# Nanobody substitutions against a Micrococcales polyketide cyclase

The target was a polyketide cyclase from Micrococcales: MSETRHVTTIIDRPAAEVYDFVRDPQNLPRWAAGLGGTDVQHEVEQWSMNTPMGRVLISFVPENPYGVLDHSVTLPTGESTLNPMRVISVDDQRSEVIFSLRRAAMSEDEFEADAEAVAEDLAELTEILEKH

The starting nanobody (VHH), numbered sequentially along its chain: QVQLVESGGGMVQPGGSLRLSCAASGFTFSDSDMSWVRRAPGKGPEWVSDIRGDDGEKWYADSVKGRFTISRDNAKNTLYLQMNSLKPEDTALYYCARVKYVWGIKILHWGQGTQVTVSS

Folding the sequences together gives this model.
Amino acid sequence: MSETRHVTTIIDRPAAEVYDFVRDPQNLPRWAAGLGGTDVQHEVEQWSMNTPMGRVLISFVPENPYGVLDHSVTLPTGESTLNPMRVISVDDQRSEVIFSLRRAAMSEDEFEADAEAVAEDLAELTEILEKH
Amino acid sequence: QVQLVESGGGMVQPGGSLRLSCAASGFTFSDSDMSWVRRAPGKGPEWVSDIRGDDGEKWYADSVKGRFTISRDNAKNTLYLQMNSLKPEDTALYYCARVKYVWGIKILHWGQGTQVTVSS
Repeated sequence: MSETRHVTTIIDRPAAEVYDFVRDPQNLPRWAAGLGGTDVQHEVEQWSMNTPMGRVLISFVPENPYGVLDHSVTLPTGESTLNPMRVISVDDQRSEVIFSLRRAAMSEDEFEADAEAVAEDLAELTEILEKH
Repeated sequence: QVQLVESGGGMVQPGGSLRLSCAASGFTFSDSDMSWVRRAPGKGPEWVSDIRGDDGEKWYADSVKGRFTISRDNAKNTLYLQMNSLKPEDTALYYCARVKYVWGIKILHWGQGTQVTVSS
């Protein structure tokens, strides 16, 4: 069985525009409905925001020219999850966003439900960016 | 906003029965996996029972099998725990919990709990 699901969307915007939007944690509440974040704060080395799970820490990999948007979400308990994420160019006007979801200990139904929720978040991201 | 409100706890003698309820709101209850978890005095949380949202399949900790029954009423957004043949070691604060994964993170949200005390 595959242990990873690549959830993707095509966005009719240049990759640099998509990258700049997604890597800015202040934008997360606008599109990442699954996290349910509010009150995004810049900490010394990372970002935090309020969620139904408590105040979480968000850490993207350093800014890079390769479209790497890997990030970790750390709960107040210290439990952390790393999500591989990429934006790649399709052409000068279009991009593909790839969110890689690990099954880990999830049941098949749990994995499918989380993948569907991620797909909904990516659809919202697409809608927001294509309105610009 | 997710809300879980447990009720139905109380004091009962050994061998007695109680039925716990959990009123849920702020999410699609029928699609959610639900759990009962308990915390005895001076101990960490102990899983008691699960019920799935999609097919209603049920699971129990060995310590409660045959005595406790989890159930749900999706029309009323309510989770239940029927507890029979209660023992002093069942004394605990009982929590209703929603299980959800968000971007790969396992989330358990639980309410305030309802106290069950089993003593002579």

Every structure and binding outcome described here was predicted by computation, and none was measured.

## p.Gly53Ser and p.Val102Ile

Predicted binding improved with p.Gly53Ser in CDR2 and p.Val102Ile in CDR3, and this mutant became the current lead. The starting nanobody had no reliable placement on the target. Now Ser53 hydrogen-bonded to target Ser107 and Asp109, while Ile102 rested against the target's helical Gly34 and Leu35. Either the added hydroxyl or the larger hydrophobic side chain could have helped.

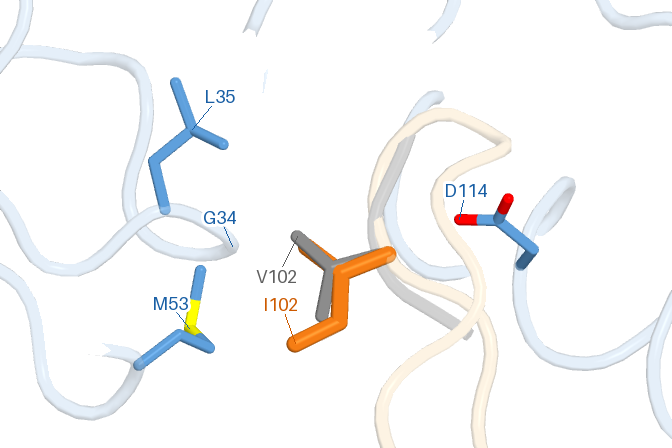
Substitution p.Val102Ile, with the old side chain in gray, the new one in orange, and target Gly34, Leu35, Met53 and Asp114 in blue. In every panel, a dashed line is a polar contact in that particular model; some don't hold up in repeat predictions, and the text doesn't count them.

## p.Ile102Val and p.Gly104Ile

Combining p.Ile102Val with p.Gly104Ile in CDR3 greatly reduced predicted binding, so the lead was retained. No convincing arrangement of the complex remained. The backbone of binder Gly104 had hydrogen-bonded to target Thr81 and Asp114, a close approach that a branched side chain might obstruct, although the accompanying change left the cause uncertain.

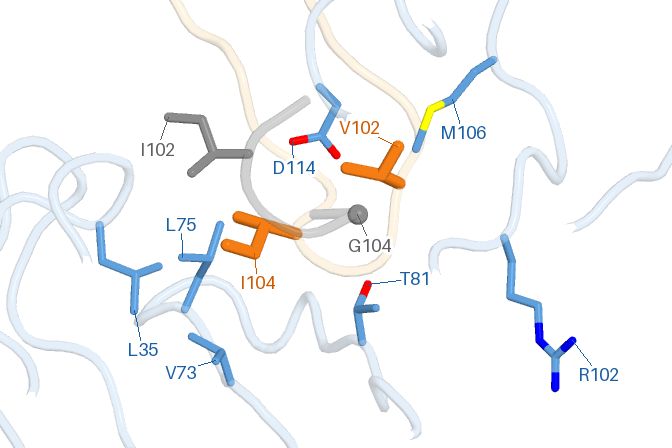
Substitutions p.Ile102Val and p.Gly104Ile, overlaid on the earlier pose near target Leu35, Thr81 and Asp114.

## p.Asp33Ser

The CDR1 substitution p.Asp33Ser was predicted to stabilize the complex and was carried forward. Asp33 had hydrogen-bonded to target Ser107; serine instead bonded to target Glu110, through both backbone and side chain. A small neutral hydroxyl probably suited this acidic neighbor better than a second carboxylate. The gain came despite binder Ile107 losing contact with target Leu75.

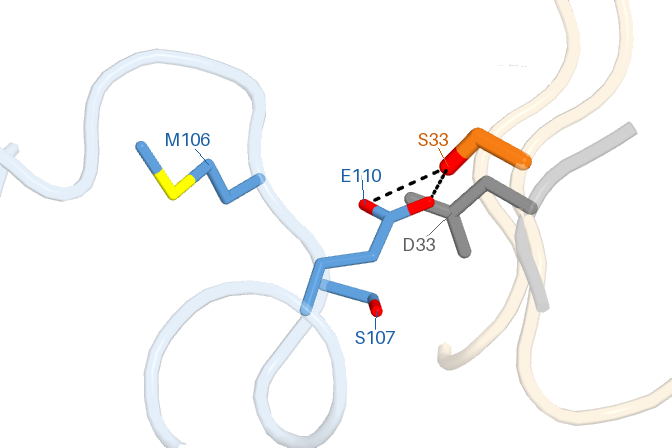
Substitution p.Asp33Ser beside target Met106, Ser107 and Glu110.

## p.Arg52Phe and p.Asp54Ser

The modelled interface deteriorated sharply with p.Arg52Phe and p.Asp54Ser in CDR2, and neither was kept. Arg52 had lain against target Ser107, whereas phenylalanine only grazed target Ala105. Ser54 preserved a hydrogen bond to the backbone of target Glu108 but could not replace aspartate's salt bridge with target Arg103. Either loss may have loosened the hold on this target loop.

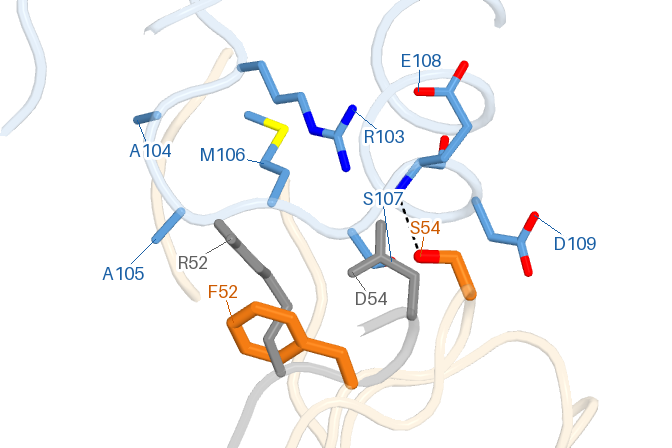
Substitutions p.Arg52Phe and p.Asp54Ser along the target segment from Arg103 to Asp109.

## p.Ser33Asp and p.Ile102Val

Two reversions, p.Ser33Asp and p.Ile102Val, were predicted to destabilize the complex severely and were discarded. Asp33 regained a hydrogen bond to target Ser107, but set a negative charge beside target Glu110, where serine had made hydrogen bonds. Val102 still met target Gly34 and also touched Leu35, making repulsion at position 33 the likelier explanation.

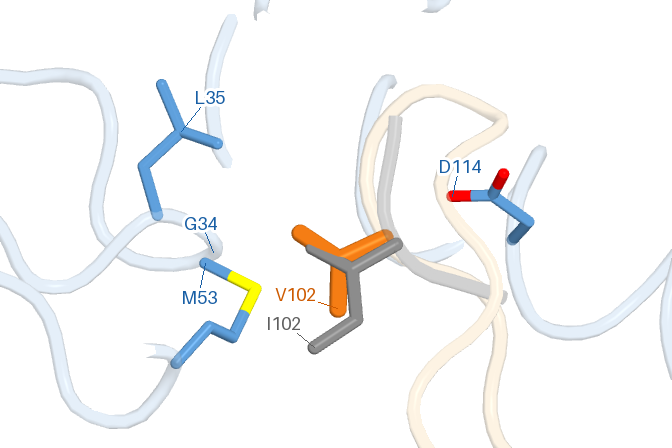
Substitution p.Ile102Val near target Gly34, Leu35, Met53 and Asp114.

## p.Asp31Lys and p.Val99Ile

With p.Asp31Lys in CDR1 and p.Val99Ile in CDR3, the modelled interface improved, and both joined the current lead. Asp31 had sat close to the like charge of target Asp109; lysine leaned against that residue without forming a salt bridge. Binder position 99 only brushed target Glu110, before and after. Relief of repulsion was a plausible cause, though neither substitution was tested alone.

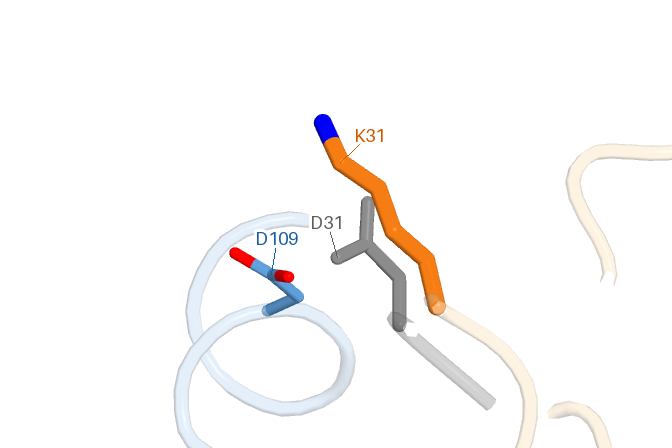
Substitution p.Asp31Lys next to target Asp109.

## p.Ser32Asn and p.Arg52Gly

Predicted binding fell steeply when p.Ser32Asn in CDR1 accompanied p.Arg52Gly, and the lead stood. Asparagine, like serine, made only marginal contact with target Glu110. Arg52, however, had hydrogen-bonded to the backbone of target Ala105 and covered target Ser107, and glycine made no lasting contact. Removing arginine's reach probably mattered more.

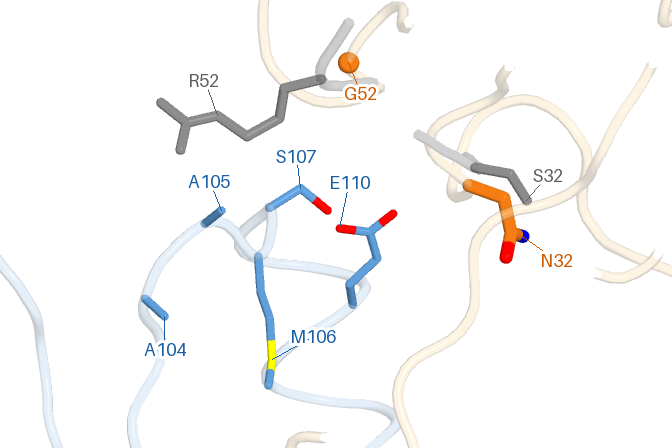
Substitutions p.Ser32Asn and p.Arg52Gly with target Ala105, Ser107 and Glu110.

## p.Ile102Pro

The p.Ile102Pro mutant showed greatly reduced predicted binding and was set aside. The nanobody shifted on the target, and its residue 102 moved from target Gly34 to Met106. Proline restricts backbone geometry and lacks an amide hydrogen, so it may have reshaped CDR3.

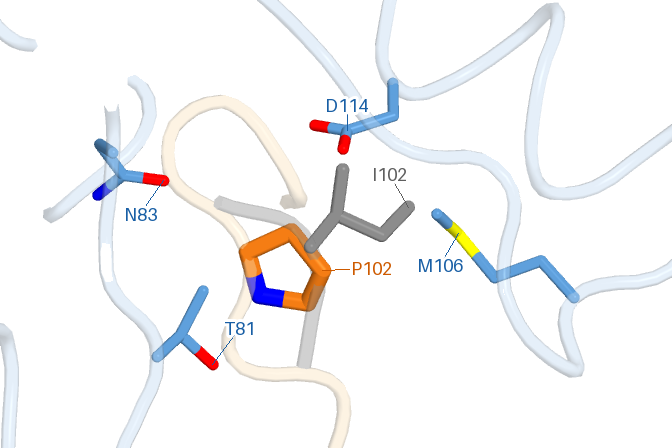
Substitution p.Ile102Pro near target Thr81, Asn83, Met106 and Asp114, with the old binder overlaid on the new pose.

## p.Tyr101Arg

In CDR3, p.Tyr101Arg was predicted to destabilize the complex strongly, and tyrosine stayed. Arginine kept the ring's contacts with target Met106 and Glu110 and also reached Asp114, while binder Lys106 gained a salt bridge with target Glu79. However, binder Lys31 left target Asp109, binder Ser33 lost its backbone bond to target Glu110, and binder Ser53 lost its bond to target Ser107. These distant losses apparently outweighed the gains.

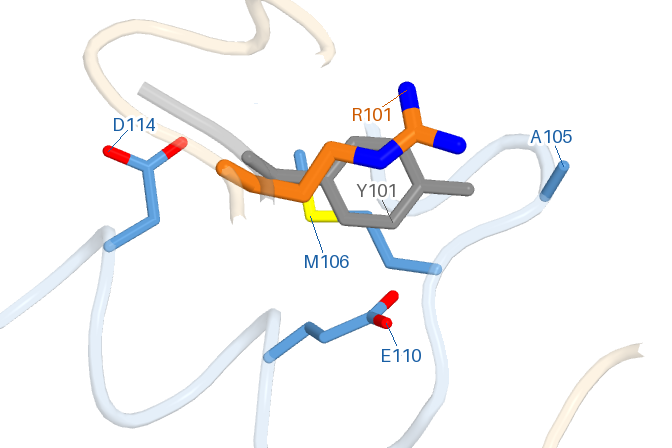
Substitution p.Tyr101Arg among target Ala105, Met106, Glu110 and Asp114.

## p.Lys58Thr and p.Ile102Val

Together, p.Lys58Thr and p.Ile102Val left predicted binding essentially unchanged, and the lead was not replaced. Neither residue at CDR2 position 58 engaged the target consistently, and valine touched target Gly34 as isoleucine had. This tolerance suggested that the earlier valine-containing double mutants had suffered mainly from binder Ile104 and Asp33.

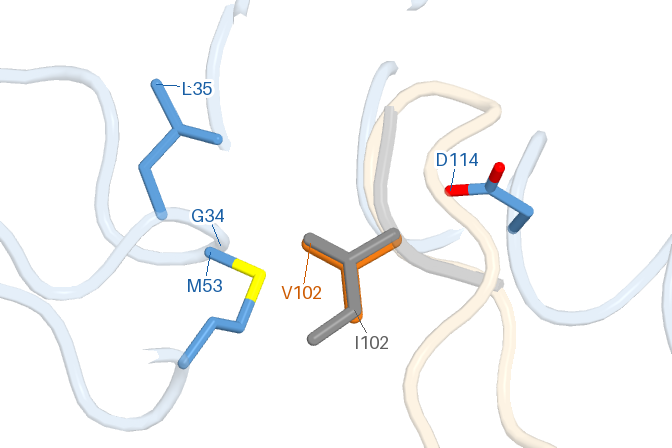
Substitution p.Ile102Val with target Gly34, Leu35, Met53 and Asp114.

## p.Ser33Lys and p.Ile102Lys

Introducing p.Ser33Lys and p.Ile102Lys made the modelled interface much worse, and both were dropped. Lys33 retained only the backbone hydrogen bond to target Glu110, and binder Asp54 lost its bond to the backbone of target Glu108. Lys102 lay against target Gly34 and Ala117, neither of which could offset its charge. Lost hydrogen bonds and a poorly accommodated charge could both have contributed.

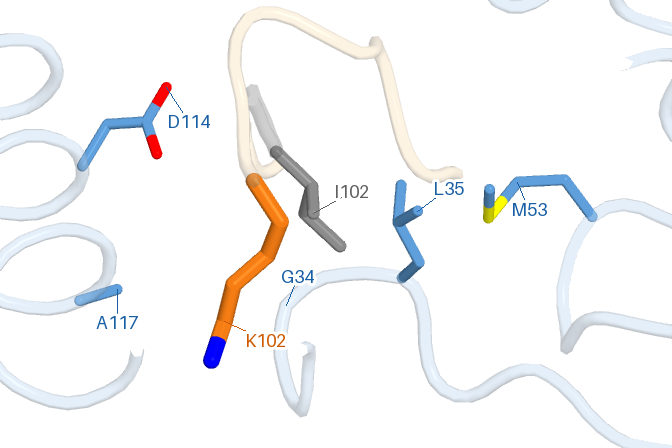
Substitution p.Ile102Lys beside target Gly34, Leu35 and Ala117.

## p.Arg52Leu

On its own, p.Arg52Leu reduced predicted binding and was not adopted. Leucine scarcely reached target Ala105, giving up both arginine's hydrogen bond to that residue's backbone and its contact with target Ser107. As with phenylalanine and glycine, the result suggested that this position needed a long hydrogen-bond donor.

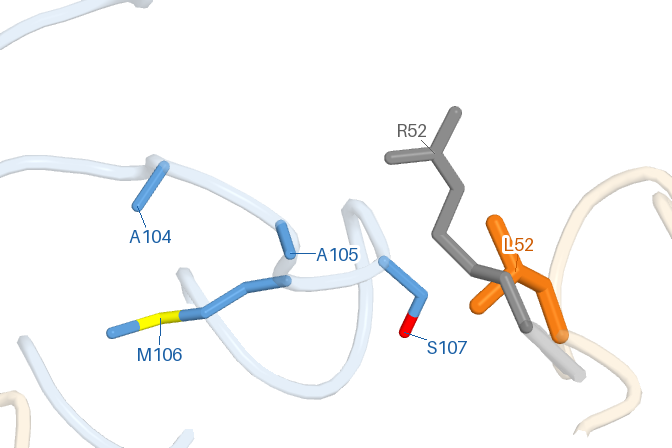
Substitution p.Arg52Leu by the target loop from Ala104 to Ser107.

## p.Ser33Arg

A large drop in predicted binding followed p.Ser33Arg, so serine remained. Arginine exchanged serine's hydrogen bonds to target Glu110 for a salt bridge and also bonded to target Ser107. Meanwhile, binder Arg52 and Ser53 lost their hydrogen bonds to target Ala105 and Ser107, and binder Asp54 lost its salt bridge with target Arg103. Although complementary in charge, the long side chain seemed to displace CDR2.

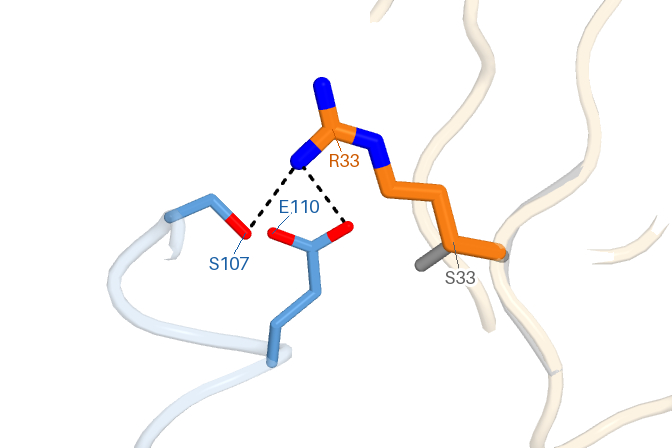
Substitution p.Ser33Arg near target Ser107 and Glu110, with the old binder overlaid on the new pose.

## p.Ile107Leu

Predicted binding was about the same with p.Ile107Leu in CDR3, and the lead kept isoleucine. Leucine maintained the contact with target Met53 and added one with Leu75 on a target strand. This hydrophobic patch appeared to accept either isomer, with no evident benefit from the extra contact.

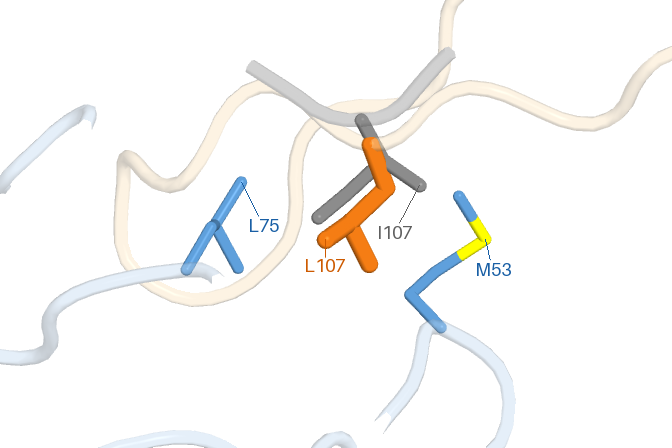
Substitution p.Ile107Leu beside target Met53 and Leu75.

## p.Asp54Lys and p.Ile99Val

The pair p.Asp54Lys and p.Ile99Val was predicted to destabilize the complex greatly and was not retained. Lys54 touched target Asp109 but surrendered aspartate's interactions with target Arg103, Ser107 and Glu108. Binder Lys31 also lost its contact with target Asp109, and binder Ser33 its bonds to target Glu110. Since position 99 remained peripheral, reversing the charge that had paired with Arg103 was the more probable cause.

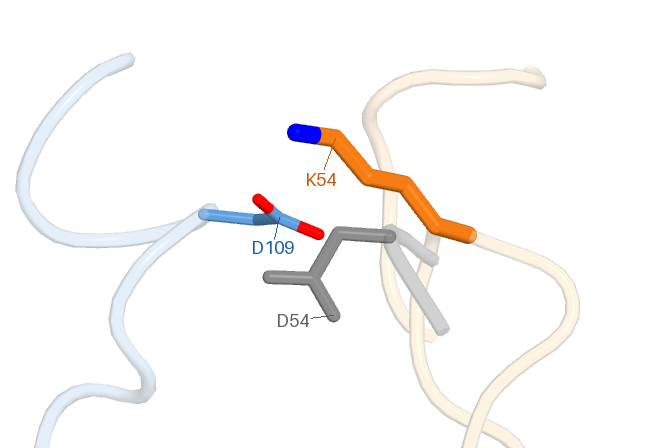
Substitution p.Asp54Lys near target Asp109, with the old binder overlaid on the new pose.

## p.Ser33Asp and p.Ser53Arg

With p.Ser33Asp and p.Ser53Arg, predicted binding was drastically reduced, leaving the lead in place. The two serines had hydrogen-bonded to target Glu110 and Ser107, respectively, whereas the mutant could not be positioned reliably. Repulsion at binder position 33 and crowding at 53 were possible, but there were no dependable contacts to confirm either.

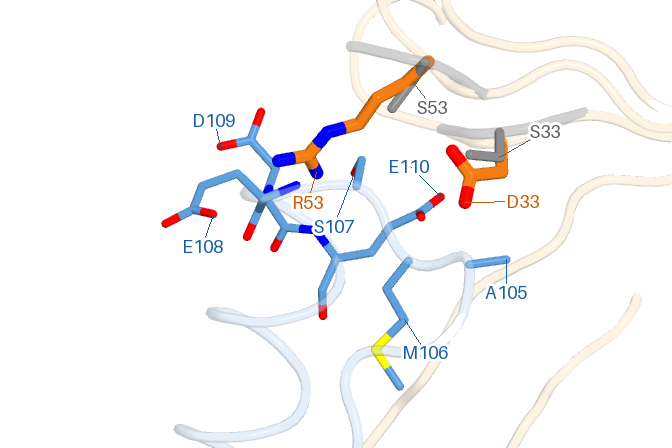
Substitutions p.Ser33Asp and p.Ser53Arg, overlaid on the earlier pose along target Ala105 to Glu110.

## p.Arg52Gly and p.Tyr101Lys

The modelled interface deteriorated severely under p.Arg52Gly and p.Tyr101Lys, and neither was carried forward. No trustworthy binding mode emerged. Arg52 had engaged target Ala105 and Ser107, and Tyr101 had covered target Met106 and Glu110, so the mutant presumably weakened two holds on the same segment.

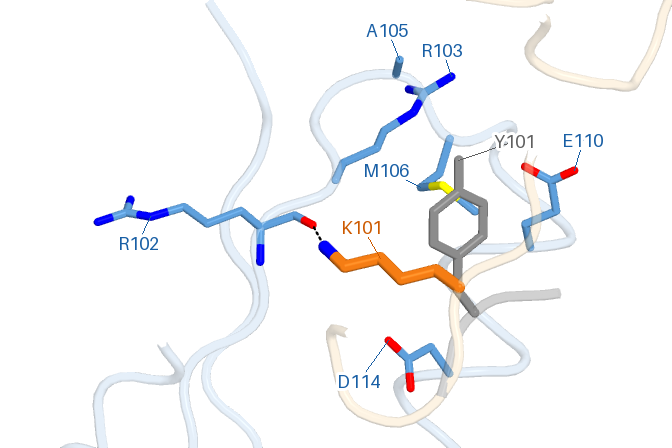
Substitution p.Tyr101Lys with target Ala105, Met106, Glu110 and Asp114.

## p.Tyr101Trp

The substitution p.Tyr101Trp made little difference to predicted binding, and the current lead stood. Tryptophan preserved the packing against target Met106 and Glu110, extended to Ala105 and Asp114, and hydrogen-bonded to Glu110. An aromatic ring seemed to suit the position, but the contacts did not explain why these additions brought no gain.

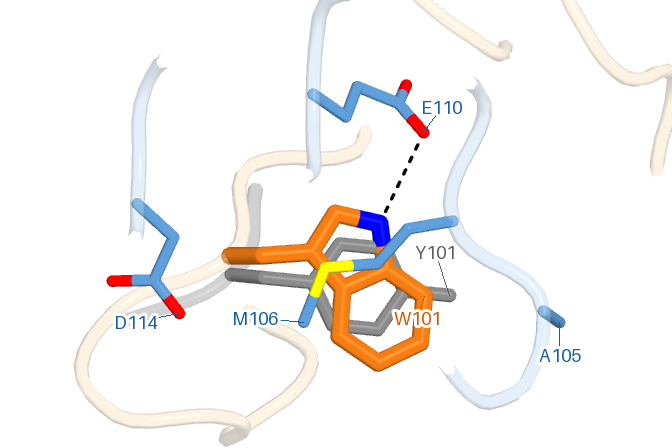
Substitution p.Tyr101Trp among target Ala105, Met106, Glu110 and Asp114.

## The resulting nanobody

The best design carried p.Asp31Lys, p.Asp33Ser, p.Gly53Ser, p.Val99Ile and p.Val102Ile: QVQLVESGGGMVQPGGSLRLSCAASGFTFSKSSMSWVRRAPGKGPEWVSDIRSDDGEKWYADSVKGRFTISRDNAKNTLYLQMNSLKPEDTALYYCARIKYIWGIKILHWGQGTQVTVSS

Its predicted binding was far better than that of the starting nanobody, although the interface was modelled with only moderate confidence.

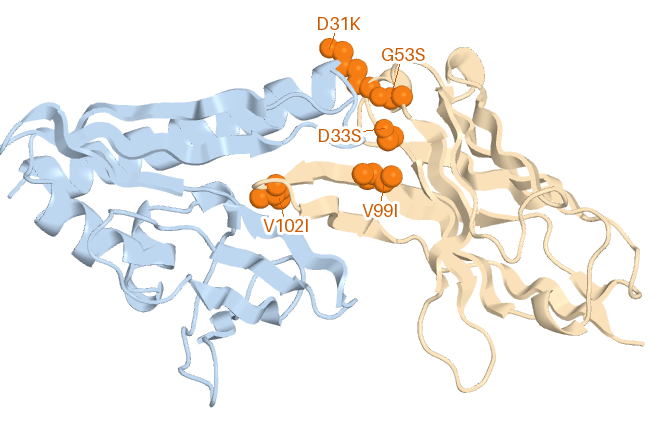
The whole final complex, with the target in pale blue, the binder in pale orange and side chains that differ from the start as orange spheres.

## What the predictions favored

Along the target segment from Arg103 to Glu110, the predictions favored closely fitted polar groups. These were a small neutral hydroxyl at binder position 33, a long donor at 52 and, judging from paired substitutions, serine at 53 and an acid at 54. Lysine appeared preferable to aspartate at binder position 31, beside target Asp109.

In CDR3, they favored an aromatic ring at 101, isoleucine or valine at 102, probably glycine at 104, and isoleucine or leucine at 107. Binder Trp103 nestled among target Trp31, Ala32, Leu35, His71 and Phe99 and hydrogen-bonded to Asp121, while binder Ile105 covered target Val73, Leu75 and Thr81. Both looked like anchors, though neither was varied.

The changes to avoid were charged residues at binder position 33, loss of Arg52, arginine at 101 and proline at 102. Lysine at 54, 101 or 102 and bulk at 53 or 104 were also suspect, though seen only in double mutants. A new salt bridge did not improve predicted binding when the existing CDR1 or CDR2 hydrogen bonds were lost along with it.